# Editing a nanobody against a threonine/serine exporter family protein

The target is a threonine/serine exporter family protein from Enterocloster aldenensis.

Target sequence: MEVSRYLDLFVDIGQAMLEAGAGIHRVEDTIYRLCGAYGLGRADIFAIRSLILVTIREDTGKSYTDSRRIYGIGTNMARLEELNALSRYICRERPEAAEIDSEKGRMRGEEDEGKI

Starting nanobody, numbered sequentially along the chain: QVQLVESGGGLVQAGGSLRLSCAASGRTPIIFEYGWFRQAPGKEREIVGAIIAIFEITYYADSVRGRVTISRDYAQNTVYLQMNSLKPEDTAVYYCAASTILSTRVSTDEDEYRYWGQGTQVTVSS

The two are predicted to dock like this:
Amino acid sequence: MEVSRYLDLFVDIGQAMLEAGAGIHRVEDTIYRLCGAYGLGRADIFAIRSLILVTIREDTGKSYTDSRRIYGIGTNMARLEELNALSRYICRERPEAAEIDSEKGRMRGEEDEGKI
Amino acid sequence: QVQLVESGGGLVQAGGSLRLSCAASGRTPIIFEYGWFRQAPGKEREIVGAIIAIFEITYYADSVRGRVTISRDYAQNTVYLQMNSLKPEDTAVYYCAASTILSTRVSTDEDEYRYWGQGTQVTVSS
């Protein structure tokens, strides 16, 4: 599902920003702008230090919700600058996102890495 | 556009280590995923590992798991492949590849990597 693919990507960006020390308003604004750039529908974004929750509602009435538990927040200004620059690039250029159902060997890296 | 240059290859004895580097140049498009591939004589090119840079998500092929690590230096726009406990079967030309496709999942399909370096030879002697 195209909406779910983009929602997952954008919540991952917001999570990375929050973990790097971005303010809550910045995280919510970034996700909102990303959703708007790709025309995903009406987005309601709620973030606190421990949780990001996003709901997208399409005109059809169909809704998509993603949530992300945040376990640790640090301060990493270099990473935050990278994430801000990348989010602006994504909003401007709207690069293609990978198909979720591809049989071309897409793998979830985190499952293979485990927690360290 | 994007140009990738590998370095750090060479001759090493079995059990040794090497660190390969992949320097990316060009300002656009922005690279979201780097892959390391290798091709041994007479074999098809295979993935070694990959990293989705923005999310720091890594993947390693089973043949090298536990022996390699991918890391990056954002300031220098460089990705590294640290290889330890090298074996003669690791002898190959190693390629850095890049993708501008957004994903939270690593691609093991070389066709999804648009930009490729020229490769660097790694030779592991017994």

All structures and binding effects described here are computed predictions rather than measurements.

## Round 1: Ile57 to Lys

The binder's Ile57, in CDR2, only grazes the target's Gly109. Changing it to Lys is predicted to make the nanobody bind far better, and this variant becomes the baseline, the design that further edits build on.

Lys57 forms a salt bridge with target Asp12. A nearly idle hydrophobic side chain has become a charge partner, which probably outweighs losses such as binder Ile54's contact with target Leu86.

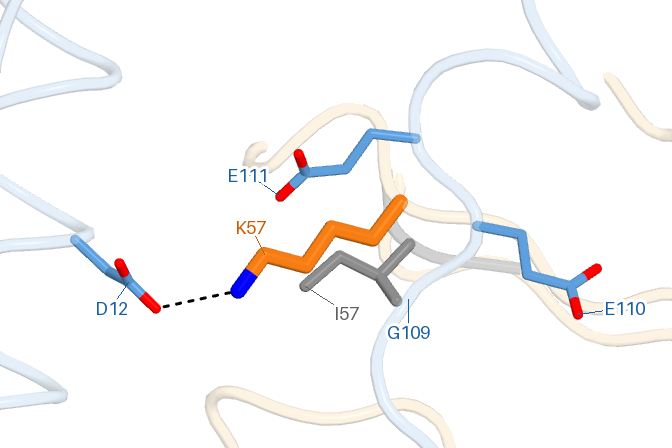
Ile57 to Lys, with the old side chain gray, the new one orange, and target Asp12, Gly109, Glu110 and Glu111 blue. In every panel, a dashed line is a polar contact in that particular model; some don't hold up in repeat predictions, and the text doesn't count them.

## Round 2: Phe55 to Leu

Phe55, in CDR2, rests against Leu9, Asp12, Ile13 and Ala16 on a target helix. When Leu takes its place, predicted binding declines sharply, so the baseline stays.

Leu55 still reaches target Asp12 and Ile13 but loses Leu9 and Ala16. Being hydrophobic is apparently not enough: the broad, flat ring covers surface that Leu misses.

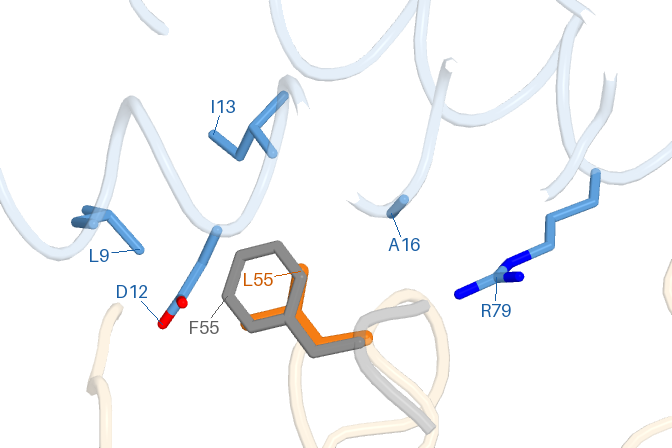
Phe55 to Leu, with target Leu9, Asp12, Ile13 and Ala16.

## Round 3: Ser107 to Leu

Ser107, in CDR3, lightly brushes target Gly105 and Arg106. For the Leu variant, computed affinity falls far below the baseline, and Ser is kept.

Leu107 finds no lasting partner, and the binder shifts, separating its Ile30 from target Leu86 and its Phe55 from target Ala16. The loop may need a small or polar residue here to sit properly.

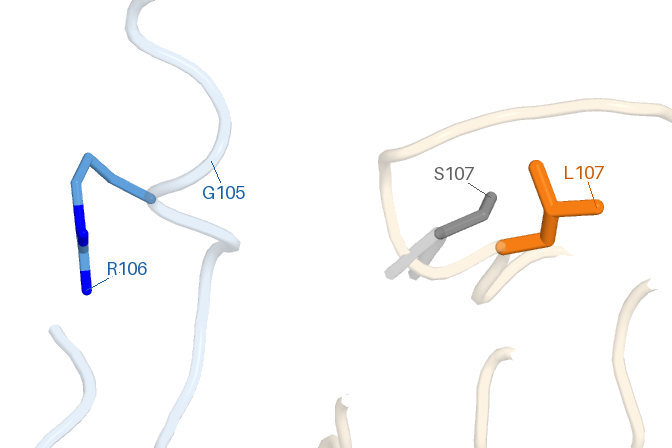
Ser107 to Leu, with target Gly105 and Arg106.

## Round 4: Phe55 to Tyr

This edit adds a hydroxyl to the binder ring that lies on target Leu9, Asp12, Ile13 and Ala16. It is worth a look because so small an addition severely impairs predicted binding. Phe stays.

The variant cannot be placed reliably on the target, so its contacts are unknown. Plausibly the hydroxyl lacks room, or would be buried without a hydrogen-bond partner.

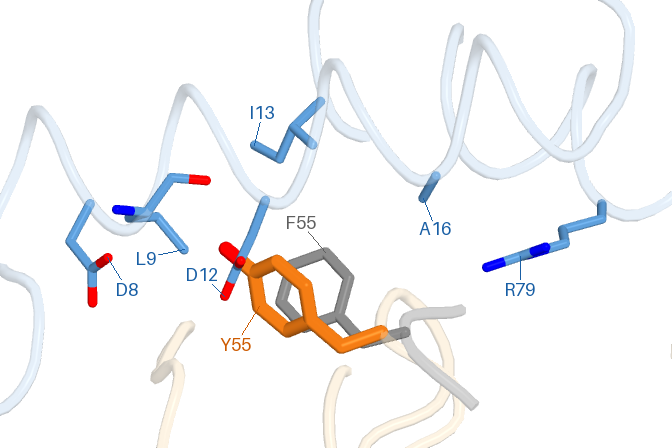
Phe55 to Tyr laid onto the baseline's pose, with target Leu9, Asp12, Ile13 and Ala16.

## Round 5: Phe55 to Tyr and Val106 to Leu

The same ring edit now comes with a change to Val106 in CDR3, which skims target Gly105, Arg106, Met107 and Gly109. The pair greatly weakens modelled binding and is dropped.

Again no dependable pose emerges. Tyr55 alone was enough for that, so this round says little about Leu106.

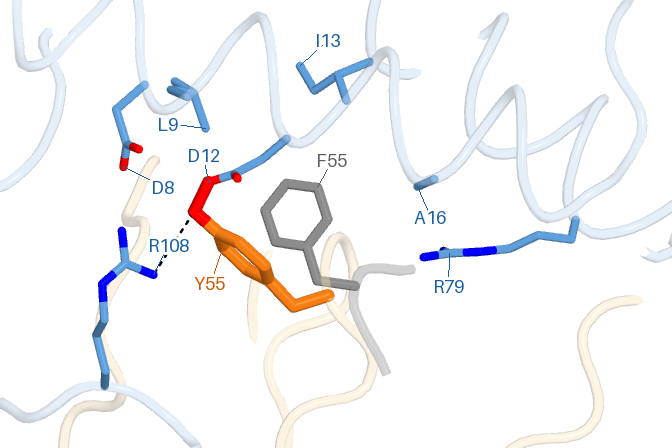
Phe55 to Tyr, with target Asp8, Leu9, Asp12, Ile13 and Ala16.

## Round 6: Ser103 to Glu

Ser103, in CDR3, lies against target Arg106 and hydrogen-bonds to it. Glu here is predicted to make the nanobody bind far worse, leaving the baseline unchanged.

A salt bridge to the arginine might seem likely, but no trustworthy arrangement of the complex is found. The longer, charged side chain may not fit, and the target's nearby Glu99 could repel it.

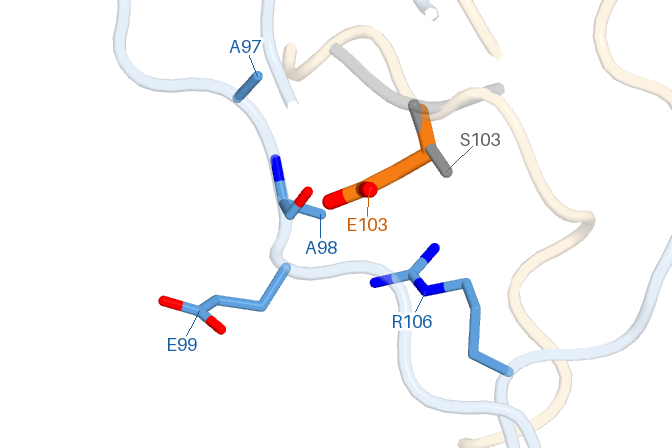
Ser103 to Glu laid onto the baseline's pose, with target Ala98, Glu99 and Arg106.

## Round 7: Ser103 to Val

The same serine, hydrogen-bonded to target Arg106, now becomes a small hydrophobic residue. With Val introduced, predicted binding declines, though less than with Glu, and Ser remains.

Val103 loses the hydrogen bond and only grazes target Leu9. The binder shifts, and its Ile101 comes off target Ala98. Both substitutions suggest that this position prefers a compact side chain able to hydrogen-bond.

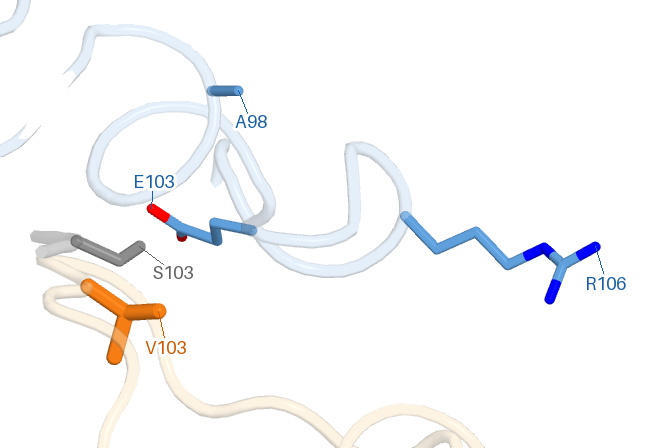
Ser103 to Val, with target Ala98, Glu103 and Arg106.

## Round 8: Leu102 to Arg

Leu102, in CDR3, nestles among target Leu9, Ile90, Pro95 and Ala97, while its backbone hydrogen-bonds to that of Ala98. For the Arg variant, expected affinity falls steeply, and the edit is discarded.

The resulting pose is too uncertain to read. The likely trouble is that a charged group must shed water to enter a hydrophobic patch that offers little in return.

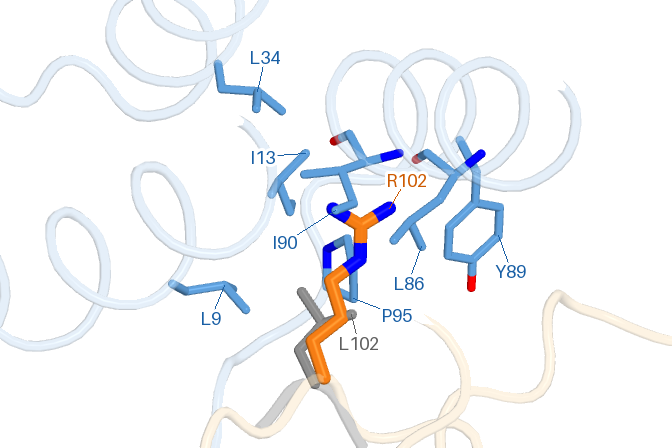
Leu102 to Arg laid onto the baseline's pose, with target Leu9, Ile13, Ile90 and Pro95.

## Round 9: Phe55 to Trp, Glu56 to Met, Ile101 to Glu and Leu102 to Lys

In CDR2, Phe55 covers the target helix around Ile13, and Glu56 forms salt bridges with target Arg79 and Lys115. In CDR3, Ile101 touches target Ala98 and Leu102 fills its hydrophobic patch. Together these edits heavily impair predicted binding, and none is kept.

No reliable pose results. A bulkier ring, lost salt bridges and new charges on nonpolar surface could all contribute, but their effects cannot be separated.

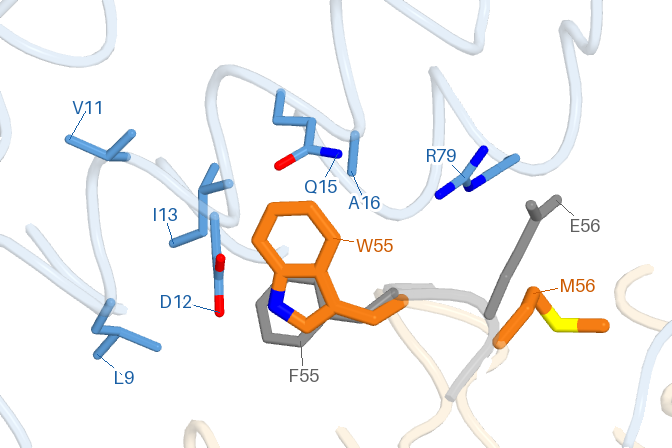
Phe55 to Trp and Glu56 to Met laid onto the baseline's pose, with target Leu9, Asp12, Ile13 and Arg79.

## Round 10: Thr104 to Ala

Thr104, in CDR3, hydrogen-bonds to target Asp8 and also presses against Leu9 and Asp12. Trimming it to Ala greatly weakens computed binding, so Thr stays.

Ala104 has no hydroxyl for target Asp8 and scarcely reaches the other two residues. Losing both the hydrogen bond and the close fit probably explains the cost.

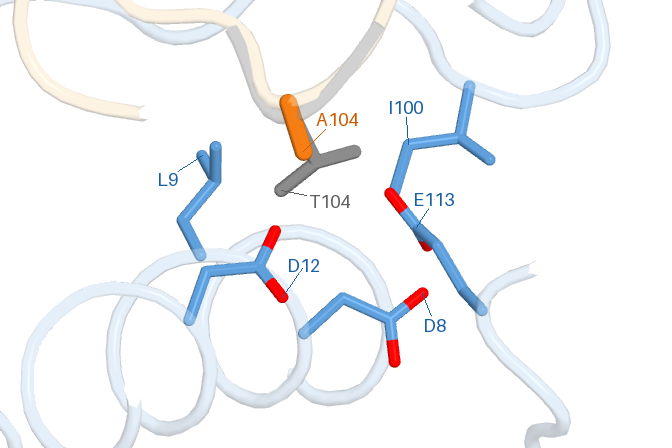
Thr104 to Ala, with target Asp8, Leu9 and Asp12.

## Round 11: Tyr59 to Arg

Tyr59, in CDR2, makes only glancing contact with target Glu110. Arg here is predicted to make the nanobody bind better, and it joins the baseline.

Arg59 lightly touches target Glu110 and Asp112, so a general attraction to the acidic tail may help. Elsewhere, binder Ile54 regains target Leu86 and binder Tyr74 hydrogen-bonds to target Arg79, while contacts with target Ala16 and Pro95 lapse. No single contact clearly explains the gain.

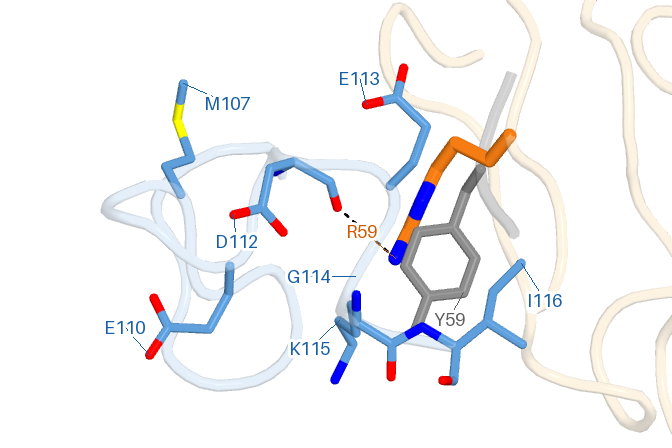
Tyr59 to Arg, with target Glu110, Asp112, Glu113 and Lys115.

## Round 12: Phe32 to Met and Ile101 to Arg

Phe32, in CDR1, leans on target Leu86, while Ile101, in CDR3, now just brushes target Ala98. When both edits are introduced, modelled binding improves, and both carry forward.

Met32 keeps the Leu86 contact and Arg101 settles against Ala98. Binder Leu102 also recovers target Pro95, and binder Arg59 hydrogen-bonds to the backbone of target Lys115. A closer CDR3 fit may be the reason, but neither edit can be credited alone.

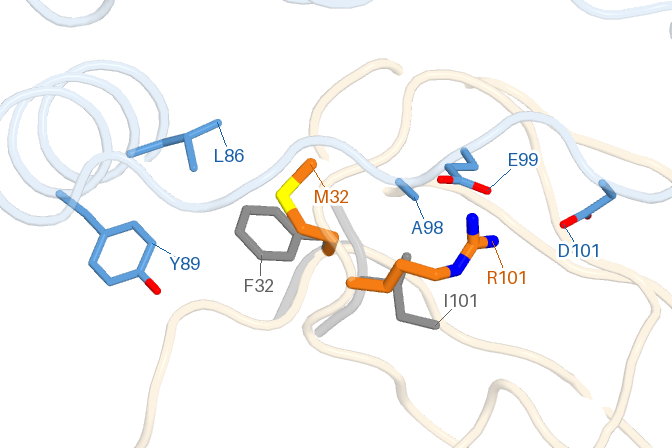
Ile101 to Arg and Phe32 to Met, with target Leu86, Tyr89, Ala98 and Asp101.

## Round 13: Phe55 to His and Arg101 to Asn

Binder Phe55 sits on target Leu9, Asp12 and Ile13, and binder Arg101 on target Ala98. For this double variant, predicted affinity falls a long way, and the baseline stands.

The pose shifts, His55 retains only Asp12, and Asn101 has no stable contact. A smaller, more polar ring probably suits the patch poorly, though losing the arginine may matter too.

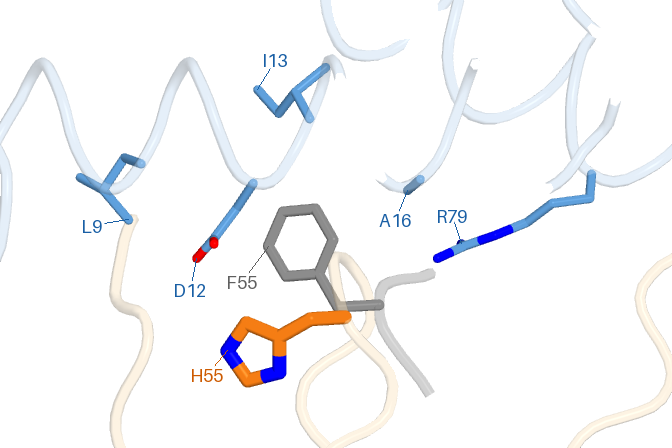
Phe55 to His, with target Leu9, Asp12, Ile13 and Arg79.

## Round 14: Glu33 to Ser, Ile54 to Met, Thr58 to Ile and Ser103 to Thr

Glu33, in CDR1, has no consistent partner in this baseline. In CDR2, Ile54 lies against target Glu82, Leu83 and Leu86, with a backbone hydrogen bond to Arg79, and Thr58 skims the target's acidic tail. Ser103, in CDR3, now only grazes target Ala98. The combination is worth a look because it improves predicted binding, and it becomes the baseline.

Met54 keeps its predecessor's contacts, Ser33 and Ile58 make no steady ones, and Thr103 hydrogen-bonds to the backbone of target Asp101. In the shifted pose, binder Phe55 also reaches target Leu83 and Leu86, and binder Leu102 meets target Ile100. Thr fits the apparent preference for a compact hydrogen-bonding residue at 103, but the gain belongs to the set as a whole.

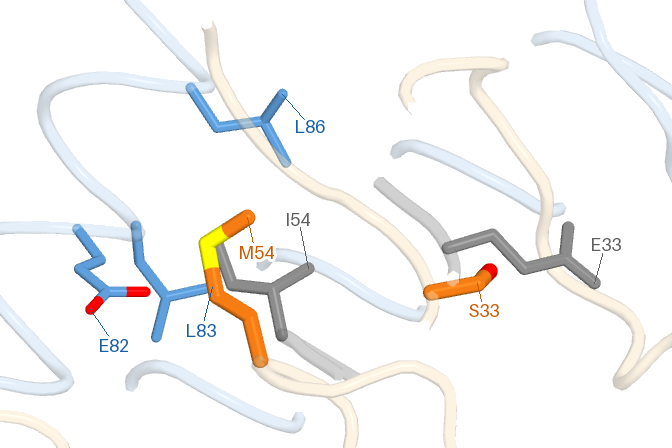
Ile54 to Met and Glu33 to Ser, with target Glu82, Leu83 and Leu86.

## Round 15: Phe55 to Val and Arg101 to Ser

Binder Phe55 now spans two target helices, touching Leu9, Asp12, Ile13, Leu83 and Leu86, while binder Arg101 rests on target Asp101. Shortening both greatly weakens computed binding, so neither edit is kept.

Val55 holds only Asp12, and Ser101 hardly reaches target Ala98. The binder moves, and its Leu102 and Thr103 lose their hydrogen bonds to target Asp101. The smaller side chains seem unable to keep the loops seated, though either edit could be responsible.

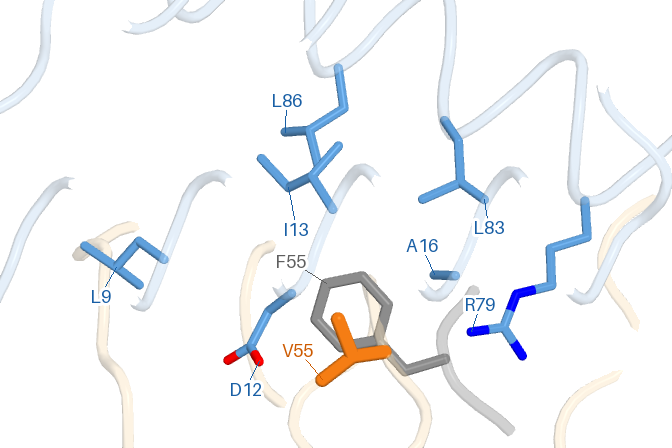
Phe55 to Val, with target Leu9, Asp12, Ile13, Leu83 and Leu86.

## Round 16: Phe55 to Asn

Here the binder ring bridging those two helices becomes a small polar amide. The edit is predicted to make the nanobody bind far worse, and Phe is retained.

Asn55 hydrogen-bonds to target Asp12 but gives up the hydrophobic neighbors. The pose shifts, and binder Lys57 loses its salt bridge. A new hydrogen bond apparently cannot repay those losses.

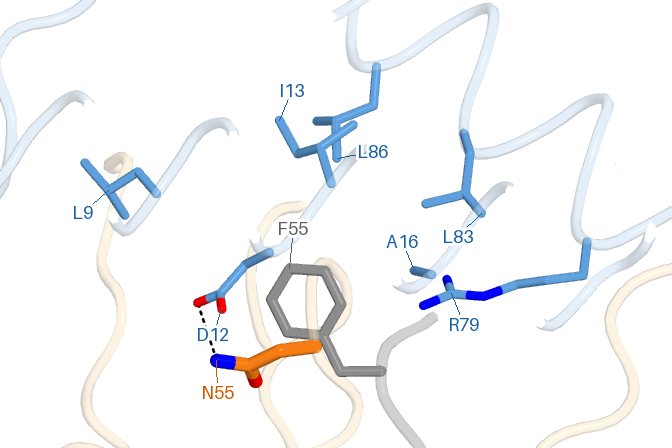
Phe55 to Asn, with target Leu9, Asp12, Ile13, Leu83 and Leu86.

## The resulting design

The best design comes from round 14 and is predicted to bind far better than the start. It carries Phe32 to Met, Glu33 to Ser, Ile54 to Met, Ile57 to Lys, Thr58 to Ile, Tyr59 to Arg, Ile101 to Arg and Ser103 to Thr, and its interface is modelled with confidence.

Final sequence: QVQLVESGGGLVQAGGSLRLSCAASGRTPIIMSYGWFRQAPGKEREIVGAIIAMFEKIRYADSVRGRVTISRDYAQNTVYLQMNSLKPEDTAVYYCAASTRLTTRVSTDEDEYRYWGQGTQVTVSS

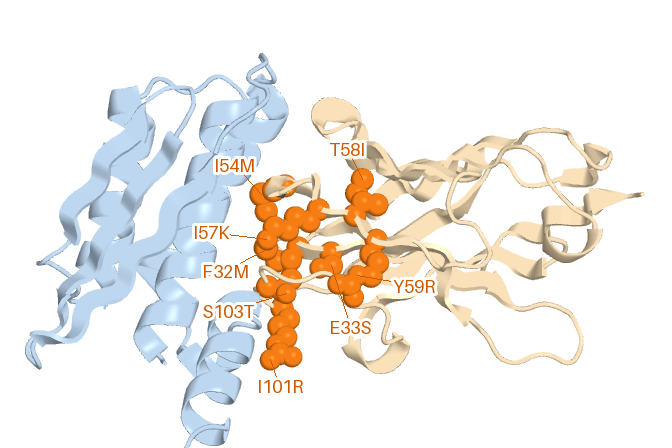
The whole final complex, with the target pale blue, the binder pale orange, and side chains that differ from the start as orange spheres.

## What this target wants from a binder

The predictions favor two hydrophobic anchors. Phe at binder position 55 spans target Leu9, Ile13, Leu83 and Leu86, and Leu at 102 sits against target Ile90, Pro95 and Ile100. The binder's Ile30, Met32 and Met54 extend this nonpolar cover around target Leu86.

Around that core, they favor matched polar partners. Binder Lys57, paired with target Asp12, gives the clearest predicted gain from a single edit. Binder Glu56 and Tyr74 engage target Arg79, and binder Arg72 pairs with target Glu82. In CDR3, compact hydroxyl-bearing residues suit positions 103 and 104, hydrogen-bonding to the target's Asp101 backbone and to Asp8. Arg is also favored over Tyr at binder position 59, though it has no firm contact in the final model.

The predictions argue against replacing the binder's Phe55, even with Leu or Tyr, and against Arg at 102, Glu or Val at 103, Ala at 104 and Leu at 107. Lightly engaged positions such as 57 and 59 can offer room for improvement, but Ser107 suggests that a residue with little contact may still matter to the pose.